Antibody mutations against a biotin/lipoyl attachment protein

The target is a biotin/lipoyl attachment protein from Clostridium, and the sequence shown may be one domain of it.

Target sequence: MKYMVTVNNKKYEVEVMDNSQKENLENEIKNTNEIKEPLKAPMPGTIIDIKVNIGDSVKRGDTLFILEAMKMESEIASPWDGIIKEIQVIKGASVDTNDILAVFE

Starting antibody, heavy and light variable domains: VH: EVQLVESGGGLIQPGGSLRLSCVVSGFTVELALMSWIRQAPGKGLEWVSVIRSGDKTYYADSVKGRFTISRDSSQNTLYLQMNSLRAEDTAVYYCARVGGSSIAWGQGTLVTVSS VL: DIQMTQSPSPLSASVGDRVTITCQASQDISYDLNWYQQKPGKAPKLLIHDADKLQAGVPSRFSGSGSGTDFTFTISSLQPEDIATYYCQQYRGEPLTFGGGTKVEIK

Computed backbone of the complex, before any changes:
């Protein structure tokens, strides 16, 4: 799966290998009594940007959403390395604290 | 594979009620942002309703108080209960899953409201 | 609600022509605009997201541009299979709203 990533105003094409192509899923299965909790809004506000789509591979610390609260923008970072399974908001959505923003595989 | 299959459309008189169903596969209806979108004959698309986490809902002004979106995770099914139907509700109704900029659409089901 | 106004509608053109469709938002929506193609009896198909980003698998003759309130969709060389109705759709805010559509026909 290929993504376009911008770093220092330059675009790069990045290819992400699907775990189904290798038996790396077996290693993840060995660790898999862990259920990744959904990413939740830390405070009430408005989602003004969504930087991911369903199926994207993300790393812990990657910015996934921008939340506007009290006239300030906050980056909402992924708490996990993982694959985005669902996105629970659209741009412009009002959210409350603990509203789910994304679900991981 | 992602599939969305609508049913329950038909011909109804004004003031009547219908319930639309959308059976989904390839994902869990409870975990997705789900929507109904309609298209009147010869007209554009109108976003009717949304349901998302915590059963938070949105309704277009034209349907508020008359339509109810809901879901049943045990049957992996999205519903639209349509009450007090009017001629202007005549449309093809699409079930949709929204994931960022991507939308997965069903085939649509026709609702005709006519005397 | 954010109103989306499309023009022209309808549009007739010859195979090979450059086709341009415009969409105007009633308020600033930044780049939060999609373009869809809908053929008769089918659900809409997303062609372009974020105003100018082409969906995977969509032919390069399709393109989009613009930001703020004024957006343009272009087919650089119209093909017979491009007969469809095209819609813009904003996703800056709820409710999501669509333009009225532009039916593209071959002369």
């Amino acid at each position: 799966m290929k993504y376009m990533v911008t770093v220092n105003n330059k675009k790069y094409e990045v290819e992400v290998m699907d775990n189904s192509q290798k038996e790396n899923l077996e290693n993840e299965i060995k660790n898999t009594n862990e259920i990744k909790e959904p990413l939740k809004a830390p405070m009430p506000g408005t989602i003004i940007d969504i930087k991911v789509n369903i199926g994207d591979s993300v790393k812990r610390g990657d910015t996934l959403f921008i939340l506007e609260a009290m006239k300030m923008e906050s980056e909402i970072a992924s708490p996990w390395d993982g694959i985005i399974k669902e996105i629970q908001v659209i741009k412009g959505a009002s959210v409350d604290t603990n509203d789910i923003l994304a679900v991981f595989e | 594979e992602v599939q969305l299959v609508e049913s329950g459309g038909g011909l109804i008189q004004p003031g009547g009620s219908l319930r639309l169903s959308c059976v989904v596969s390839g994902f869990t209806v409870e975990l997705a942002l789900m929507s109904w979108i309609r298209q009147a004959p010869g007209k554009g698309l109108e976003w009717v309703s949304v349901i998302r986490s915590g059963d938070k809902t949105y309704y277009a002004d034209s349907v508020k108080g008359r339509f109810t979106i809901s879901r049943d995770s045990s049957q992996n099914t999205l519903y639209l209960q349509m009450n007090s139907l009017r001629a202007e509700d005549t449309a093809v109704y699409y079930c949709a899953r929204v994931g960022g900029s991507s939308i997965a659409w069903g085939q649509g089901t026709l609702v005709t409201v006519s005397s | 609600d954010i109103q989306m106004t499309q023009s022209p509608s309808p549009l007739s053109a010859s195979v090979g022509d450059r086709v341009t469709i415009t969409c105007q938002a009633s308020q600033d929506i930044s780049y939060d605009l999609n373009w869809y193609q809908q053929k008769p009896g089918k659900a809409p198909k997303l062609l372009i997201h974020d105003a100018d980003k082409l969906q995977a698998g969509v032919p390069s003759r399709f393109s989009g541009s613009g930001s703020g309130t004024d957006f343009t969709f272009t087919i650089s060389s119209l093909q017979p299979e491009d007969i469809a109705t095209y819609y813009c759709q904003q996703y800056r805010g709820e409710p999501l709203t669509f333009g009225g559509g532009t039916k593209v026909e071959i002369k």

Every structure and every outcome below is computed, not measured in a laboratory.

Tell me what H:G54K does to predicted affinity for the target. It leaves it about unchanged. H: marks the heavy chain and L: the light chain, each numbered straight along the sequence shown; residues without a prefix belong to the target. H:G54 sits in CDR-H2 and makes no steady contact. In its place, lysine forms a salt bridge with D99, lies against it, and hydrogen-bonds to the backbone of T97, while H:S53 no longer rests against Q88. Opposite charges suit each other here, but that loss may offset part of the gain. The starting design remains the best design so far.

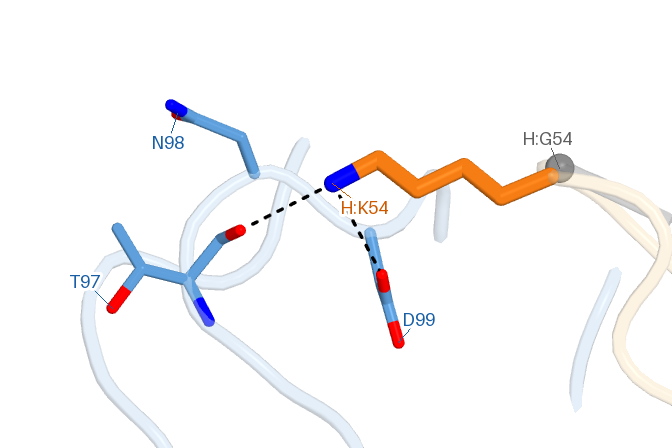
Close-up of H:G54K near target residues T97, N98 and D99, with the old side chain in gray, the new one in orange and the target in blue. Each close-up shows one of several predicted models, with close polar atoms joined by dashes; the description keeps to bonds found in a majority of the models.

Would the H:A32H/H:K56Y variant be a stronger or a weaker candidate for binding the target? Much weaker, the prediction says. H:A32, in CDR-H1, makes only slight contact with E86 and Q88, while H:K56, in CDR-H2, forms salt bridges with D96 and D99. The variant has no reliably modelled pose, so its new contacts can't be read. Tyrosine has no positive charge to offer those two acids, which may be part of the trouble, but the mutations came together and the blame can't be divided. Neither is kept.

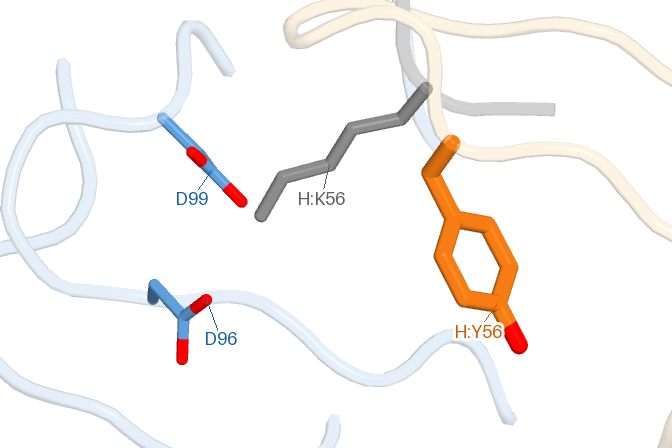
Close-up of H:K56Y near target residues D96 and D99.

How would H:R52L change the interaction with the target? It would weaken it greatly, by prediction. H:R52, in CDR-H2, hydrogen-bonds through its side chain to the backbone of S94. Leucine is greasy and can't make that bond, which probably contributes to the loss. The model settles on no trustworthy pose for the variant, so what leucine does instead is unknown. The best design so far keeps its arginine.

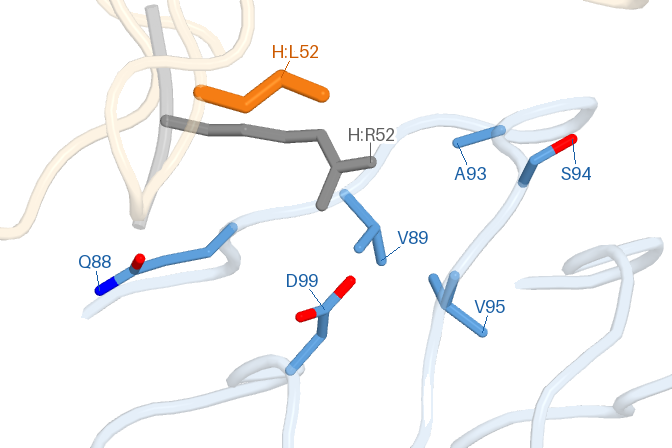
Close-up of H:R52L near target residues Q88, V89, A93, S94, V95 and D99.

Is H:L33I/L:D32T bad news for binding? Yes, predicted binding suffers badly. H:L33, in CDR-H1, rests against Q88 and V89. L:D32, in CDR-L1, forms a salt bridge with K91. Isoleucine is still greasy, whereas threonine gives up the negative charge that suits a lysine, so the lost charge is a plausible cause. It is no more than that, since the two mutations aren't separated and the variant's pose is unreliable. The best design so far stands.

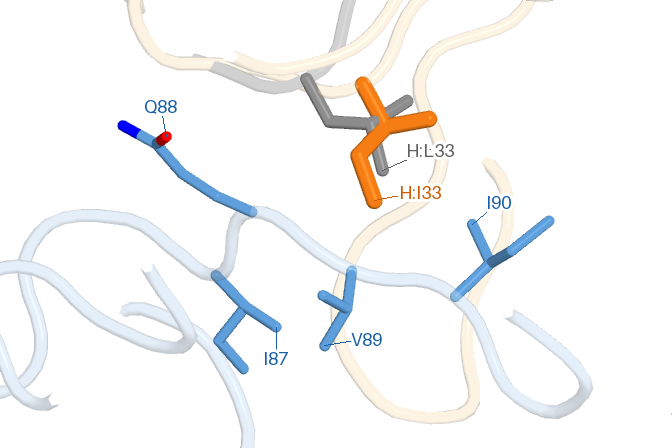
Close-up of H:L33I near target residues I87, Q88, V89 and I90.

How does H:T28I/H:G99R change affinity for the target? It probably lowers it a great deal. H:T28, in CDR-H1, has a slight contact with E86; H:G99, in CDR-H3, lightly meets N53, I54 and I87. No dependable pose emerges for the variant, so its contacts explain nothing directly. One possibility is size: arginine puts a long side chain where glycine has none. Both mutations are dropped, with their shares unknown.

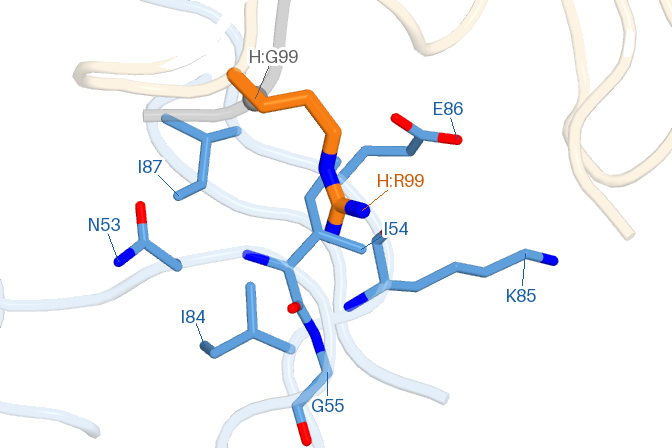
Close-up of H:G99R, laid onto the earlier design's pose, near target residues N53, I54, G55, I84, K85, E86 and I87.

If the binder carried H:R52E/L:Y91N, would its predicted binding to the target get stronger? No, it would weaken instead. Glutamate at H:52 loses arginine's hydrogen bond to the S94 backbone and keeps only light contact with Q88, I90 and A93. L:Y91, in CDR-L3, lies against K91, and asparagine there has little contact with it. The backbone hydrogen bond from H:S53 to Q88 also goes. Reversing the charge at H:52 looks costly, though the light-chain mutation may share the blame. The best design so far is unchanged.

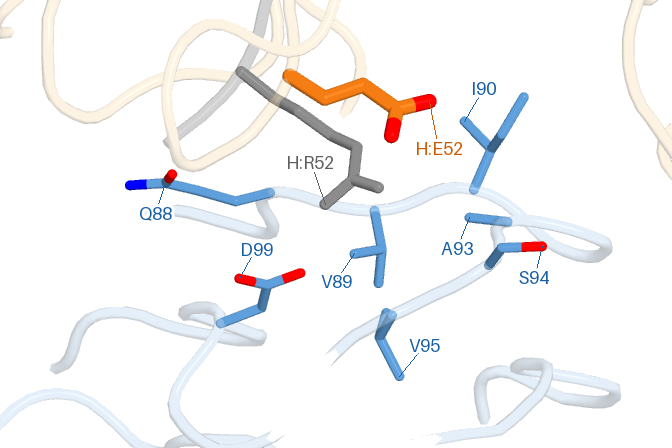
Close-up of H:R52E near target residues Q88, V89, I90, A93, S94, V95 and D99.

Now tell me what H:G54K/L:R92N does to predicted affinity for the target. It raises it. The lysine again meets D99 through a salt bridge and hydrogen-bonds to the T97 backbone, and H:S53 again loses its contact with Q88. L:R92, in CDR-L3, touches I48, K91 and G92 only slightly, and asparagine still lightly meets K91 and G92. H:G54K alone came out about even, so L:R92N, or the pairing, probably matters; removing a positive charge near K91 is a reasonable explanation. Both mutations are carried forward, and this variant is now the best design so far.

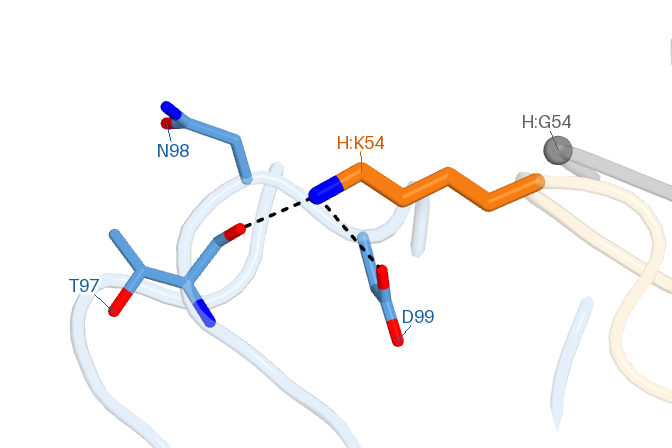
Close-up of H:G54K near target residues T97, N98 and D99.

Would the H:G99Q variant be a stronger or a weaker candidate for binding the target? Weaker, it seems from the prediction. Glutamine does gain a contact with I54, and H:S53 adds a hydrogen bond to Q88. Against that, H:R97 no longer rests on I54, and H:L31 no longer rests on V103. A side chain at H:99 may simply take up room its neighbors were using. The glycine stays.

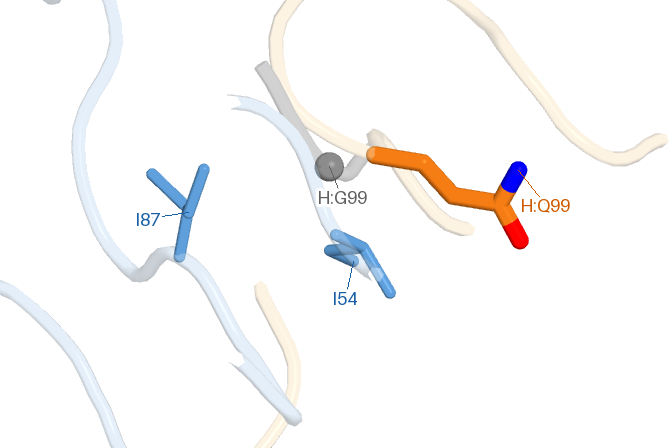
Close-up of H:G99Q near target residues I54 and I87.

How would H:S53I change the interaction with the target? It would weaken it greatly, by prediction. Serine's side chain hydrogen-bonds to the backbone of I100, and isoleucine, having no polar group, can't. The backbone bond to Q88 survives, and isoleucine lies against Q88 and I100. But H:K54 loses both its salt bridge with D99 and its bond to the T97 backbone. The likely lesson is that added grease doesn't repay lost polar contacts. Serine is retained.

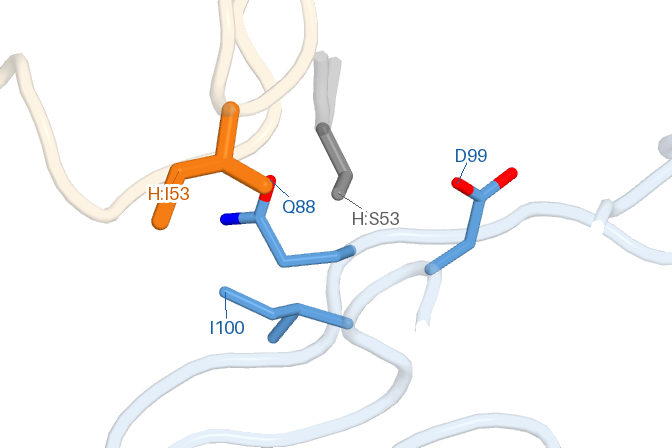
Close-up of H:S53I near target residues Q88, D99 and I100.

Is H:G99M/H:S102Y bad news for binding? Yes, predicted binding drops sharply. Methionine rests against I54 and pairs with it backbone to backbone, while tyrosine at H:102, also in CDR-H3, has the same slight contact with N53 that serine had. H:R97 gains a bond to the K85 backbone. Meanwhile H:S53 and H:K54 lose their side-chain bonds to the backbones of I100 and T97, and H:L31 leaves V103. Two larger side chains in one loop may disturb its fit, but this variant can't say which matters more. Neither is adopted.

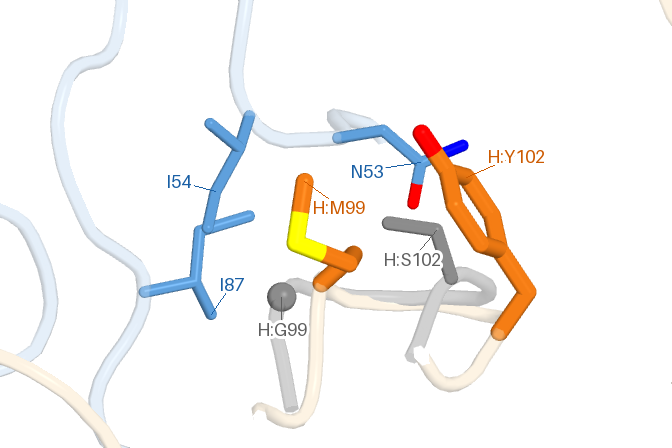
Close-up of H:G99M and H:S102Y near target residues N53, I54 and I87.

How does H:G100I/L:E94Y change affinity for the target? It probably lowers it by a wide margin. H:G100, in CDR-H3, only lightly meets V52, N53 and I87; isoleucine rests against I50, N53, I87 and I90. L:E94, in CDR-L3, lies against I90 and pairs with K91 through the backbone; tyrosine keeps I90, adds A93 and loses that pairing. The greater contact doesn't explain the fall. Losing a negative charge near K91 may play a part, but the two mutations remain entangled. The best design so far holds.

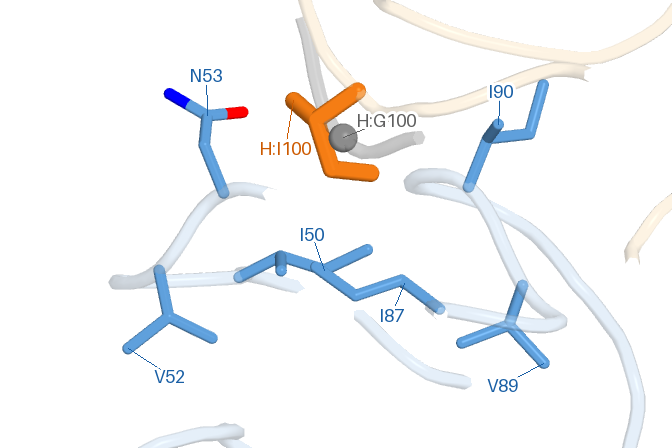
Close-up of H:G100I near target residues I50, V52, N53, I87, V89 and I90.

If the binder carried H:L33A/H:G99Q, would its predicted binding to the target get stronger? No, it would weaken, and by a lot. Alanine keeps contact with Q88 but not V89. Glutamine now reaches I54, E86 and the K85 backbone, yet H:R52 loses a salt bridge with D99 and H:S101 loses its backbone bond to N53. H:G99Q alone cost less, so the smaller side chain at H:33 probably adds to the damage. Both positions revert.

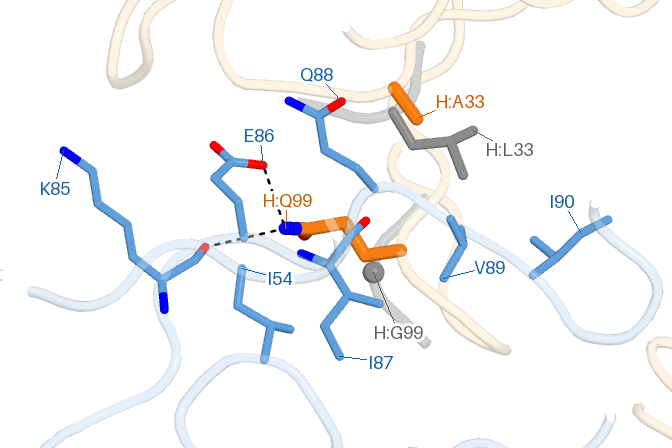
Close-up of H:G99Q and H:L33A near target residues I54, K85, E86, I87, Q88, V89 and I90.

Tell me what H:G99L does to predicted affinity for the target. It lowers it greatly. Leucine rests against I54, a greasy pairing that looks sensible in isolation. But H:R97 gives up its own contact with I54, and H:S101 loses its backbone bond to N53. As with glutamine, the side chain's bulk may displace useful neighbors. The best design so far still has glycine here.

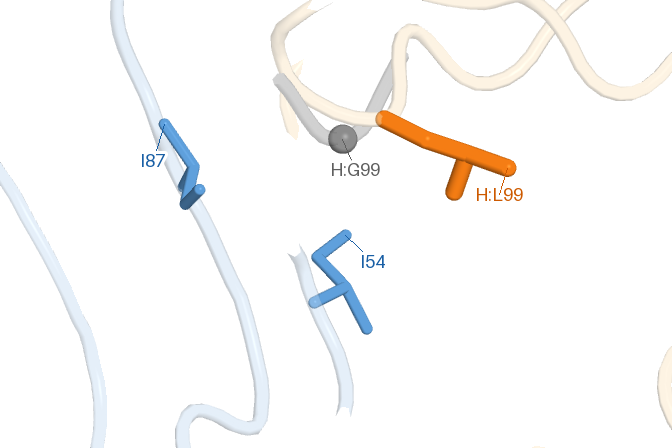
Close-up of H:G99L near target residues I54 and I87.

Would the H:K54R variant be a stronger or a weaker candidate for binding the target? Neither; it is predicted to be about equivalent. Arginine keeps the salt bridge with D99 and the contact against it, but not the hydrogen bond to the T97 backbone. Keeping the positive charge is probably what preserves the result. With nothing gained, lysine remains.

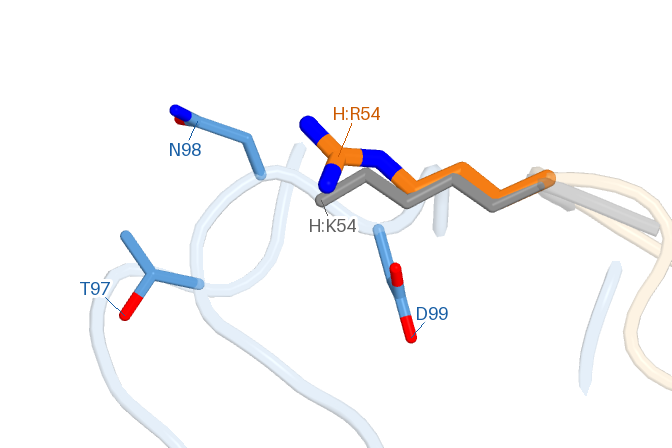
Close-up of H:K54R near target residues T97, N98 and D99.

How would H:G99N/L:E94D change the interaction with the target? By prediction, it would weaken it. Asparagine rests against I54, and H:R97 gains a bond to the K85 backbone, while H:S101 loses its backbone bond to N53. Aspartate keeps glutamate's charge, its contact with I90 and its backbone pairing with K91, and adds G92. The extra side chain at H:99 is the likelier culprit, though the pair isn't separated. Neither mutation is kept.

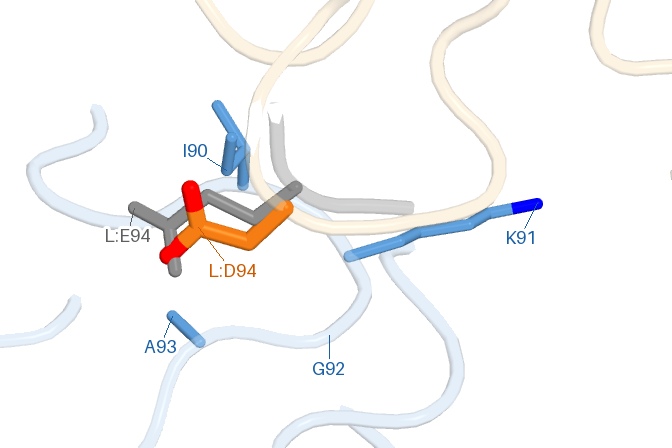
Close-up of L:E94D near target residues I90, K91, G92 and A93.

Is H:S102Y bad news for binding? Yes, predicted binding suffers badly. Tyrosine meets N53 as slightly as serine did, and H:R97 even gains a bond to the K85 backbone. The contacts don't explain the fall; tyrosine's size may strain the loop, but that is a guess. It does show that this mutation alone is enough for a large predicted loss. Serine stays.

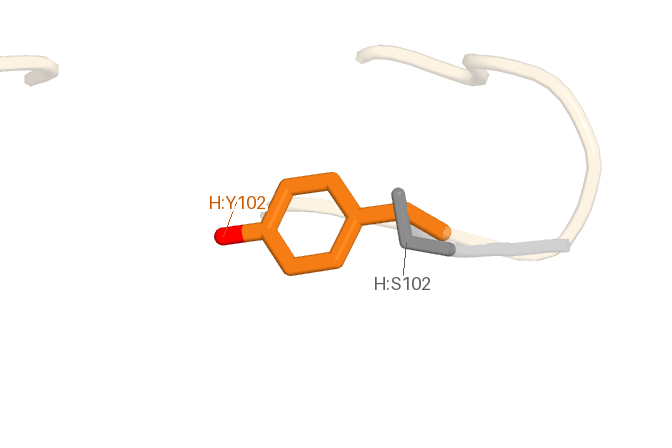
Close-up of H:S102Y, with no target residue close enough to be drawn.

How does H:G100N change affinity for the target? It probably raises it. Where glycine had only light contact, asparagine hydrogen-bonds to N53 and to the backbone of V52, and rests against I50. A small polar side chain seems to suit this polar spot. The mutation stands alone, so the predicted gain is its own. It is carried forward in the new best design so far.

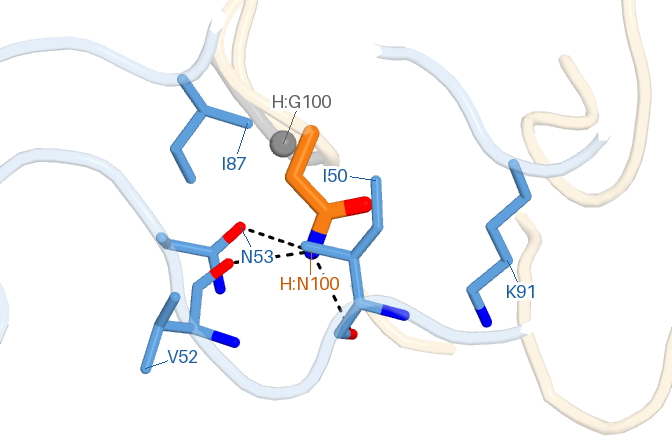
Close-up of H:G100N near target residues I50, V52, N53, I87 and K91.

If the binder carried H:F27V/L:Y91H, would its predicted binding to the target get stronger? Yes, it would get stronger. H:F27, in CDR-H1, touches E86 lightly, and valine rests against it more fully. Histidine at L:91 has the same slight contact with K91 as tyrosine. Nearby, H:E30 gains a backbone bond to Q88, while L:E94 loses its backbone pairing with K91. The contacts lean toward the heavy-chain change, but the credit can't be assigned. Both mutations are kept.

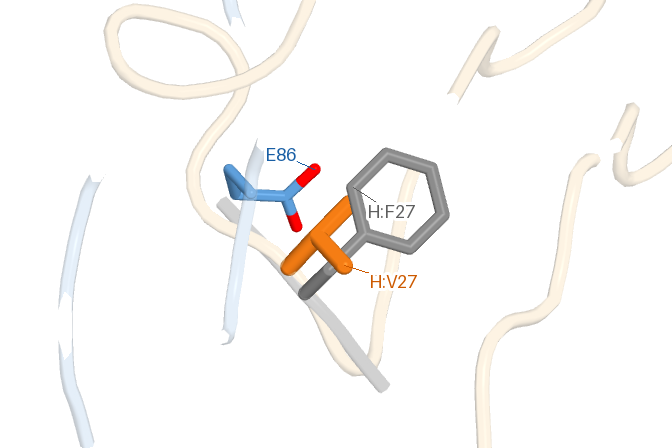
Close-up of H:F27V near target residue E86.

That last variant is the overall best. It carries H:F27V, H:G54K, H:G100N, L:Y91H and L:R92N, and is predicted to bind far better than the starting antibody.

Final antibody, heavy and light variable domains: VH: EVQLVESGGGLIQPGGSLRLSCVVSGVTVELALMSWIRQAPGKGLEWVSVIRSKDKTYYADSVKGRFTISRDSSQNTLYLQMNSLRAEDTAVYYCARVGNSSIAWGQGTLVTVSS VL: DIQMTQSPSPLSASVGDRVTITCQASQDISYDLNWYQQKPGKAPKLLIHDADKLQAGVPSRFSGSGSGTDFTFTISSLQPEDIATYYCQQHNGEPLTFGGGTKVEIK

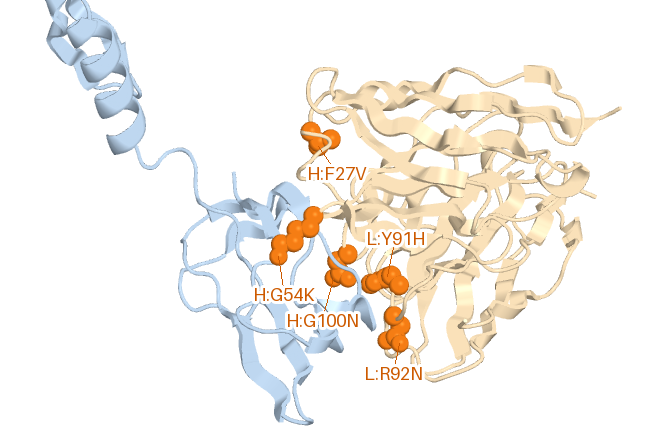
The whole final complex, with the target in pale blue, the binder in pale orange and the side chains that differ from the start as orange spheres.

So what does this target want from a binder? The predictions favor positive charge in CDR-H2, facing D96 and D99. Lysine or arginine serves at H:54, though charge there showed no clear gain alone. H:K56 meets both acids, and its one replacement, made alongside another, did badly. H:R52 should stay: it reaches the S94 backbone and D99, and both leucine alone and glutamate in a pair scored lower. H:S53 should stay small and polar.

In CDR-H3, the predictions favor glycine at H:99, since every side chain tried there, alone or in company, came with a loss. Next door, H:100 welcomes asparagine, which can bond with N53 and V52; isoleucine failed there, but only in a pair. H:102 should remain serine rather than tyrosine. H:R97, never mutated, holds E86 through a salt bridge in the final model.

In CDR-H1, a greasy leucine at H:33 looks worth keeping against Q88, with some doubt because its replacements never came alone. Valine at H:27 is a reasonable choice on the same terms.

On the light chain, K91 seems to favor negative charge and disfavor extra positive charge. That supports keeping L:D32 and L:E94 and having asparagine at L:92, though all three rest on paired mutations. What to avoid, then, is grease in place of polar contacts in CDR-H2, bulk at H:99 and H:102, and any trade that wins one new contact by unsettling its neighbors.